The starting design is an antibody Fv that sits on a mostly helical face of the pre-rRNA-processing protein TSR2 homolog from Pentapetalae. All structures and binding effects described here are computed, not measured, and may be mistaken.

Target: MESIVKNGHNKVSTTLKKPEVAVSHLREGIALLLSRWNGLQMAVQNEWGGHDSLQKSHQLVLDIFSWFSQSKGTLYAEDLENLLHESLLLSFNTEIEDGSIEEVAEQLMIMHEEYLNRNHYSKGSA

Starting design: VH: QVQLQESGPGLVKPSETLSLTCTVSGFLPYNAELHWVRQAPGKGLEWLGVILLDGASSVNTPFTSRLTISVDTSKNQFSLKLSSVTAADTAVYYCARAELNSLAHWGQGTLVTVSS VL: EIVLTQSPDFQSVTPKEKVTITCRASQSVRKSLHWYQQKPDQSPKLLIKHASTLQSGIPSRFSGSGSGTDFTLTINSLEAEDAATYYCQQDFLVPFTFGQGTKLEIK

Backbone model:
Amino acid sequence: MESIVKNGHNKVSTTLKKPEVAVSHLREGIALLLSRWNGLQMAVQNEWGGHDSLQKSHQLVLDIFSWFSQSKGTLYAEDLENLLHESLLLSFNTEIEDGSIEEVAEQLMIMHEEYLNRNHYSKGSA
Amino acid sequence: QVQLQESGPGLVKPSETLSLTCTVSGFLPYNAELHWVRQAPGKGLEWLGVILLDGASSVNTPFTSRLTISVDTSKNQFSLKLSSVTAADTAVYYCARAELNSLAHWGQGTLVTVSS
Amino acid sequence: EIVLTQSPDFQSVTPKEKVTITCRASQSVRKSLHWYQQKPDQSPKLLIKHASTLQSGIPSRFSGSGSGTDFTLTINSLEAEDAATYYCQQDFLVPFTFGQGTKLEIK
């Protein structure tokens, strides 16, 4: 199991071997964060993505989770911002300009790092 | 107005499964967050978990192997099952609903005693 | 998990005094910290949400402040009905957590 040293380095670890508990919390955490994103929820409630807007929002959770799981190397918030922007525009016919895309992306990146760090910390005693 | 009410047996034998249901009256938006919280006698509040209406759920880490939360949107109900209970699971169990990202609505609580 | 540590655990306070309760988070929760009041044999009641926003119906003698790791609940001119246990709670990251509680007695 690979370790992350906390002696002043602020890196997002991309090496995730089999942290099943961290993976479970991450997916549900993404779902909770998106459920609280007013811009997305307005699009869903008003069906701006069509009659299947709710299902599209569930798919967005999976797309974000997959992005964290499939990405190689360093993860950048800018790439996540682009994913969110494109998803809202293409799937929900919605353009968010209030700065919340950047805020949500930042929160998602923090959440991902914290779940990886917490899982490593919980098992690092051996 | 949103109202929540817990229901279920007040006495459960050790090693058995504790089952509770929360009935939510009033409007339940599609993005509702529904929570379970418990409080052992004389102790503080302990968060147990959350479920969204699409079934996505998260439970507190000590409970990952024995706690299941489920929702039945057709009945406006969500449920808790806690397996393999011991006396340490004796508590008042609350259901709660988030509003504006905080637990604004709470049930009255139901005491569950684990005893032979 | 994010640990919330309240201070003090217990405080006996004379009516009309100002009371300050603190909550310290083991890591930043930004503004995602909420305060609840629980009277004996009652459900918790939301007092303050998002660190400083007073919940509808809560008397203005209650206020909250802070962000990041250090948070304060203040009760100006304490009243007898404020005898209760107070909890902070974070919902920044799952699992959500409560502080251990601060019990206030009057007198």

Numbering is sequential along each chain. Antibody residues are marked VH or VL, and unmarked residues belong to the target. VH Glu33 and VL Asp91 form salt bridges with Arg36, while VH Val50, VH Leu52 and VL Phe96 surround Leu32. VH Tyr30 hydrogen-bonds to Gln41, and CDR-L3 lies along the helix bearing Gln107 and Ile110.

The VH D54E/S58A mutant is predicted to boost binding and becomes the current lead. In CDR-H2, VH Glu54 rests against His58 without the aspartate's hydrogen bond, and VH Ala58, like the serine, only grazes the target. Two CDR-L3 backbone hydrogen bonds also disappear, so the contacts do not explain the gain, and neither change can be credited alone.

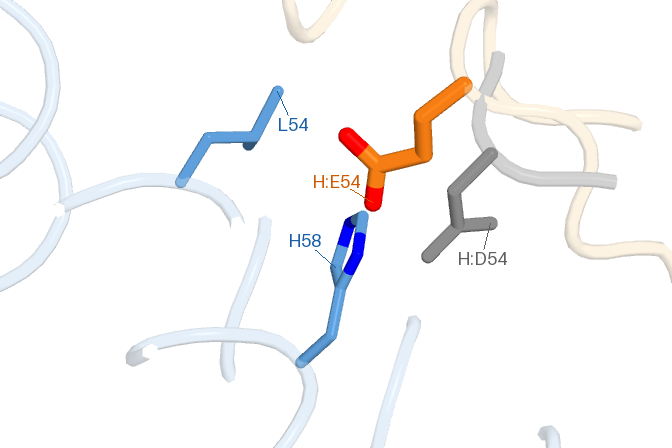
VH D54E beside Leu54 and His58, with the old side chain gray, the new one orange and target residues blue. Here and below, any dashes link polar atoms that lie close in one sampled model; some don't hold up in repeat predictions, and the text doesn't count them.

With VL D91N, the modelled interaction gets weaker. This CDR-L3 residue loses its salt bridge to Arg36 and, in a different pose, makes a backbone hydrogen bond to Arg118. The charge may have helped to orient the loop.

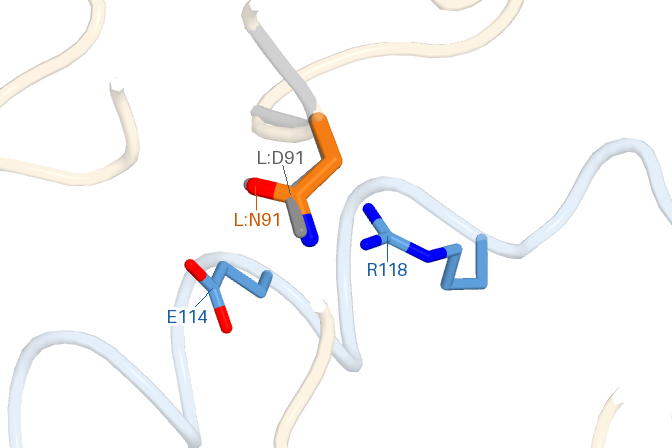
VL D91N near Glu114 and Arg118, with the old binder laid onto the new pose.

VL Q27Y is predicted to be neutral and is not kept. The CDR-L1 glutamine hardly reaches Glu114, whereas the tyrosine lies against Ile110, and VL Arg30 gains a salt bridge to Glu103. Contacts lost by VH may offset these additions.

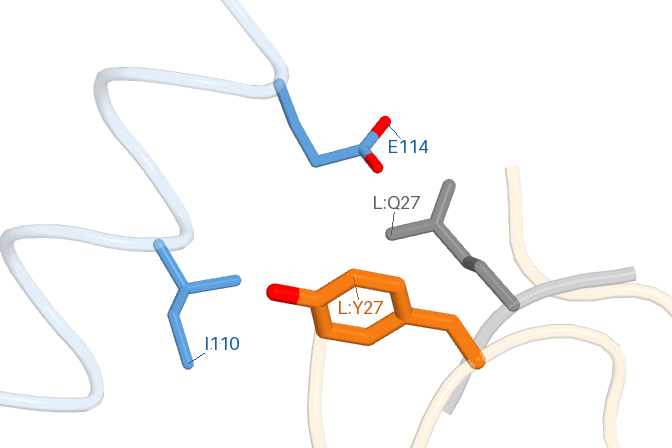
VL Q27Y with Ile110 and Glu114.

VH E54D/VL V94E is expected to be a much weaker binder. In the current lead, VH Glu54 contacts His58 and the VL Val94 backbone bonds to Arg118, but the mutant cannot be placed reliably. A new carboxylate near Glu28 could be unfavorable, although its effect cannot be separated from the VH reversion.

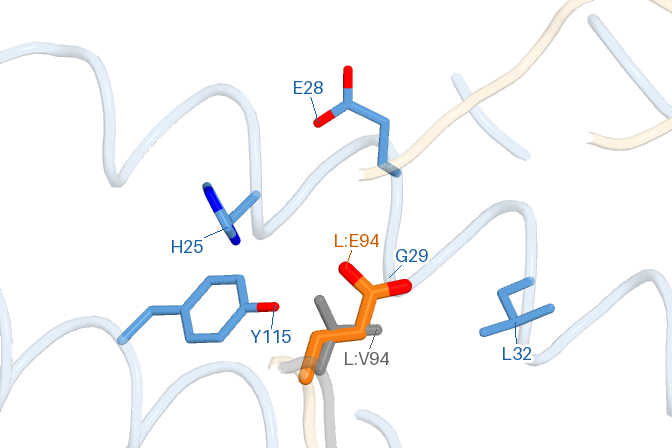
VL V94E laid onto the earlier pose, near His25, Glu28, Leu32 and Tyr115.

VH N101L/VL V94Q is predicted to be highly damaging. It replaces a polar CDR-H3 neighbor of Arg36 with a hydrophobic one, and the compact CDR-L3 valine with a longer amide. No dependable pose results, and either change could be responsible.

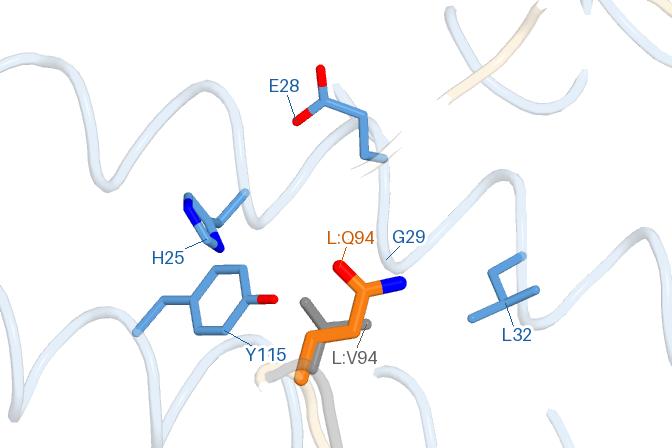
VL V94Q laid onto the earlier pose, near His25, Glu28, Leu32 and Tyr115.

VH E33D is predicted to diminish binding sharply. The CDR-H1 glutamate touches Leu32 and pairs with Arg36, while the mutant's placement is uncertain. Shortening the side chain may leave its charge poorly paired within the interface.

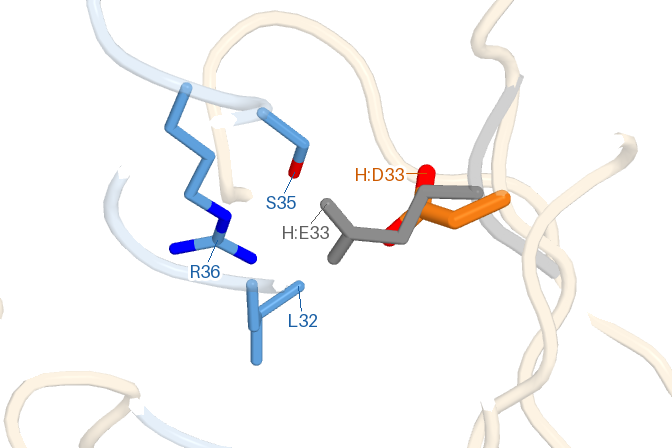
VH E33D laid onto the earlier pose, beside Leu32, Ser35 and Arg36.

With VL P95A, the modelled interaction gets stronger, and the change is carried forward. The proline only brushes Arg118 and the alanine makes no consistent contact, but the pose shifts. VH Val50 now meets Leu32, VH Ala56 meets Glu28 and VH Glu33 leans on Arg36 instead of Leu32, while contacts with His25 and His58 are lost. Removing the rigid ring plausibly lets CDR-L3 settle differently.

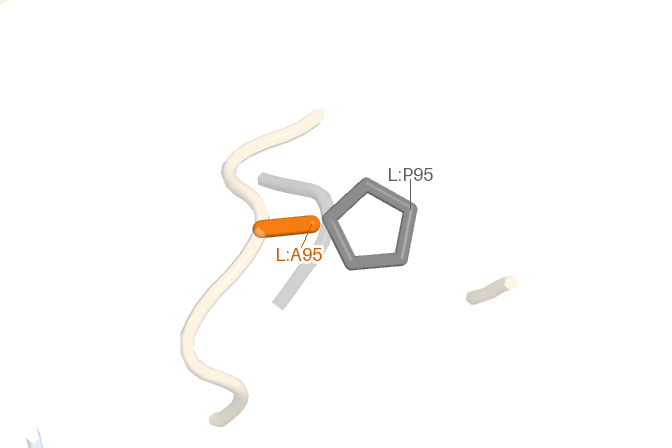
VL P95A, with the old binder laid onto the new pose and no target residue close enough to draw.

VH L52I/VL F92L is predicted to be deleterious. VH Ile52 keeps the leucine's contact with Leu32 but loses Ser35. VL Phe92 lies against Glu106 and Gln107, with a backbone hydrogen bond to the latter, whereas VL Leu92 merely skims Leu33 and Gln107. Looser packing at either site could account for the result.

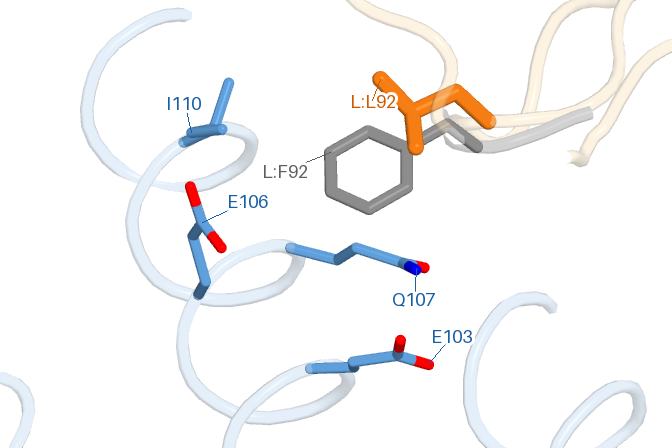
VL F92L with Glu103, Glu106, Gln107 and Ile110.

The VH E33Y mutant is expected to be a weaker binder. Tyrosine covers Leu32, Ser35 and Arg36 and bonds to the Leu32 backbone, but gives up the glutamate's Ser35 hydrogen bond and Arg36 salt bridge. The ring may crowd the site, since Arg36 also exchanges its contacts with VL Val94 and VL Phe96 for other CDR-L3 partners.

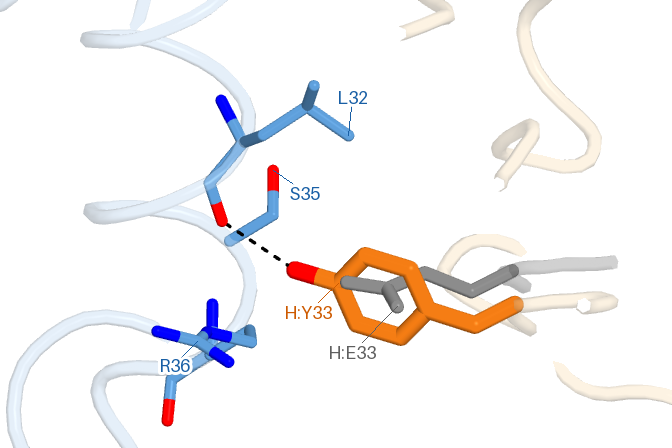
VH E33Y with Leu32, Ser35 and Arg36.

With VH V50G, the modelled interaction gets much weaker. Glycine removes a CDR-H2 side chain that rests on Leu32, and no reliable pose is found. A gap in the hydrophobic patch or a more flexible backbone could be the cause.

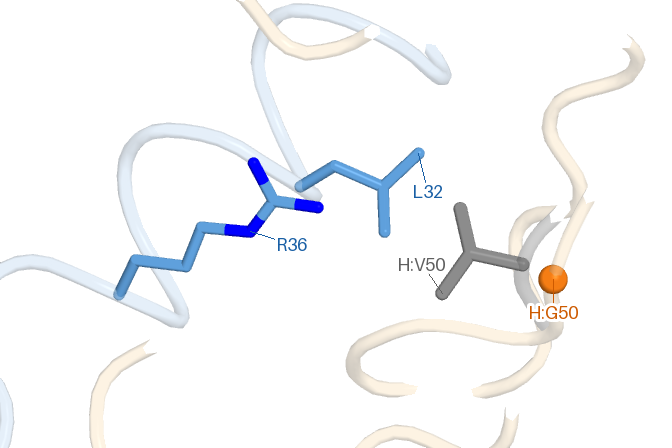
VH V50G laid onto the earlier pose, near Leu32 and Arg36.

VL V94M is predicted to be strongly deleterious. Methionine retains the valine's contacts with Gly29, Leu32 and Leu33 and reaches Met111, but the backbone hydrogen bond to Arg36 is lost. The longer side chain may push the loop out of position despite touching more of the target.

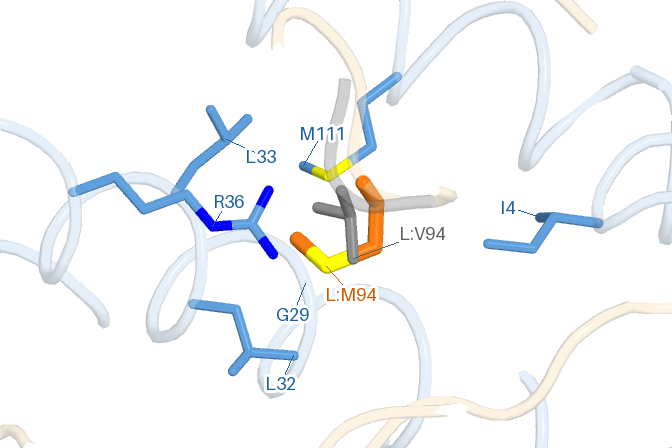
VL V94M among Gly29, Leu32, Leu33, Arg36 and Met111.

VL L93R is predicted to diminish binding greatly. The leucine sits against Ile110 while its backbone bonds to Arg36, and the arginine mutant has no well-defined placement. A long, charged side chain probably suits the nonpolar surface around Ile110 poorly.

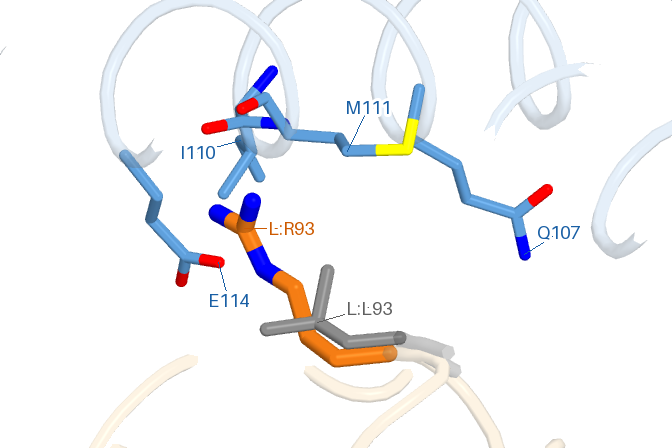
VL L93R laid onto the earlier pose, near Gln107, Ile110, Met111 and Glu114.

VH S57F is predicted to be damaging. Serine and phenylalanine alike make only glancing contact with Glu28 and Leu32 from CDR-H2. The ring adds no firm packing, but the contacts do not explain the loss.

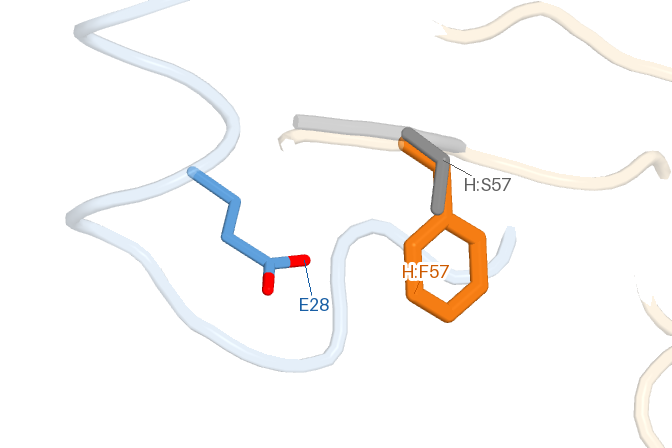
VH S57F near Glu28, with the old binder laid onto the new pose.

VH N31H/VL F92N is expected to be a far weaker binder. VH Asn31 only brushes Ser35 and Gln41, whereas VL Phe92 is seated against Glu106 and Gln107. Losing that ring is a plausible cause, but the mutant has no trustworthy pose and neither change is tested alone.

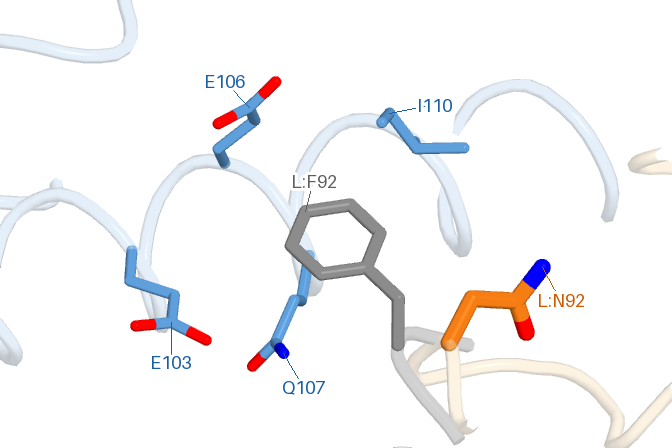
VL F92N laid onto the earlier pose, near Glu103, Glu106, Gln107 and Ile110.

VH E33N is predicted to be beneficial and joins the current lead. Asparagine keeps the Ser35 hydrogen bond and the packing against Arg36, without the salt bridge. Nearby, VH Asn31 gains a hydrogen bond to Gln41, VH Leu52 reaches Ala31 and VH Leu100 meets Asn38. Given the result for the similarly sized aspartate, a short side chain appears to fit here when it is a neutral amide.

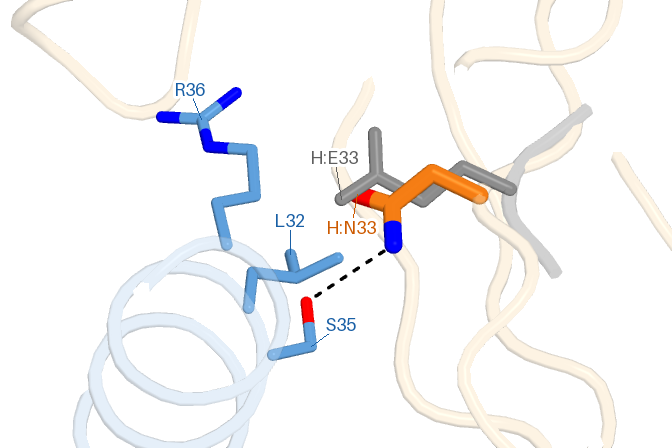
VH E33N with Leu32, Ser35 and Arg36.

VL D91R is predicted to be severely damaging. VL Asp91 is only marginally in contact with Arg36 in the current lead, yet the mutant cannot be positioned with confidence. Extra bulk and a positive charge beside Arg36 are likely reasons.

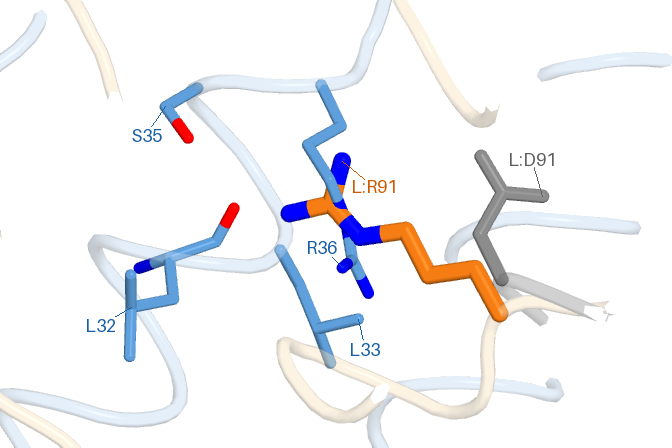
VL D91R laid onto the earlier pose, near Leu32, Leu33, Ser35 and Arg36.

The best design of the series combines VH E33N/D54E/S58A with VL P95A. It is expected to be a much stronger binder than the starting design, and its interface is modelled with moderate confidence.

Final design: VH: QVQLQESGPGLVKPSETLSLTCTVSGFLPYNANLHWVRQAPGKGLEWLGVILLEGASAVNTPFTSRLTISVDTSKNQFSLKLSSVTAADTAVYYCARAELNSLAHWGQGTLVTVSS VL: EIVLTQSPDFQSVTPKEKVTITCRASQSVRKSLHWYQQKPDQSPKLLIKHASTLQSGIPSRFSGSGSGTDFTLTINSLEAEDAATYYCQQDFLVAFTFGQGTKLEIK

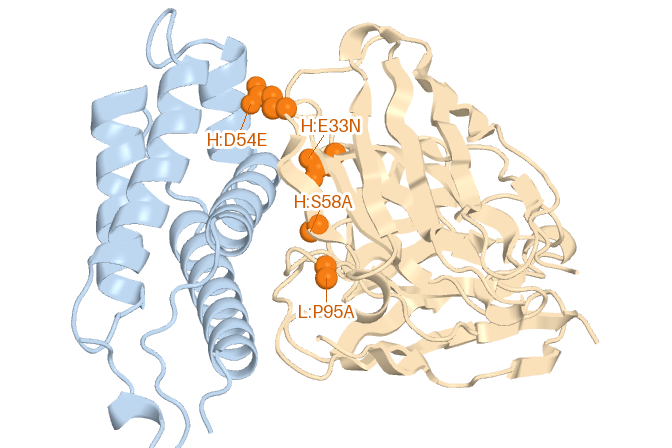
The final complex, with the target pale blue, the binder pale orange and side chains that differ from the start as orange spheres.

The predictions favor a binder that fits closely around Leu32, Ser35 and Arg36. Leu32 takes aliphatic partners in VH Val50, VH Leu52 and VL Val94. Ser35 and Arg36 are best served by a small neutral amide at VH position 33, with VL Phe96 and the VL Leu93 backbone also holding the arginine. In CDR-L3, the favored pattern is aspartate at VL 91, leucine at VL 93 against Ile110, alanine over proline at VL 95 and, on the evidence of paired changes only, an aromatic ring at VL 92. VH Tyr30 and VH Glu54 add modelled hydrogen bonds to Gln41 and His58, respectively, though neither is tested alone.

The predictions disfavor arginine at VL 91 or 93, asparagine at VL 91, longer side chains at VL 94, aspartate or tyrosine at VH 33, glycine at VH 50 and phenylalanine at VH 57. Overall, they suggest that side-chain fit and loop placement matter more on this surface than additional contacts or salt bridges.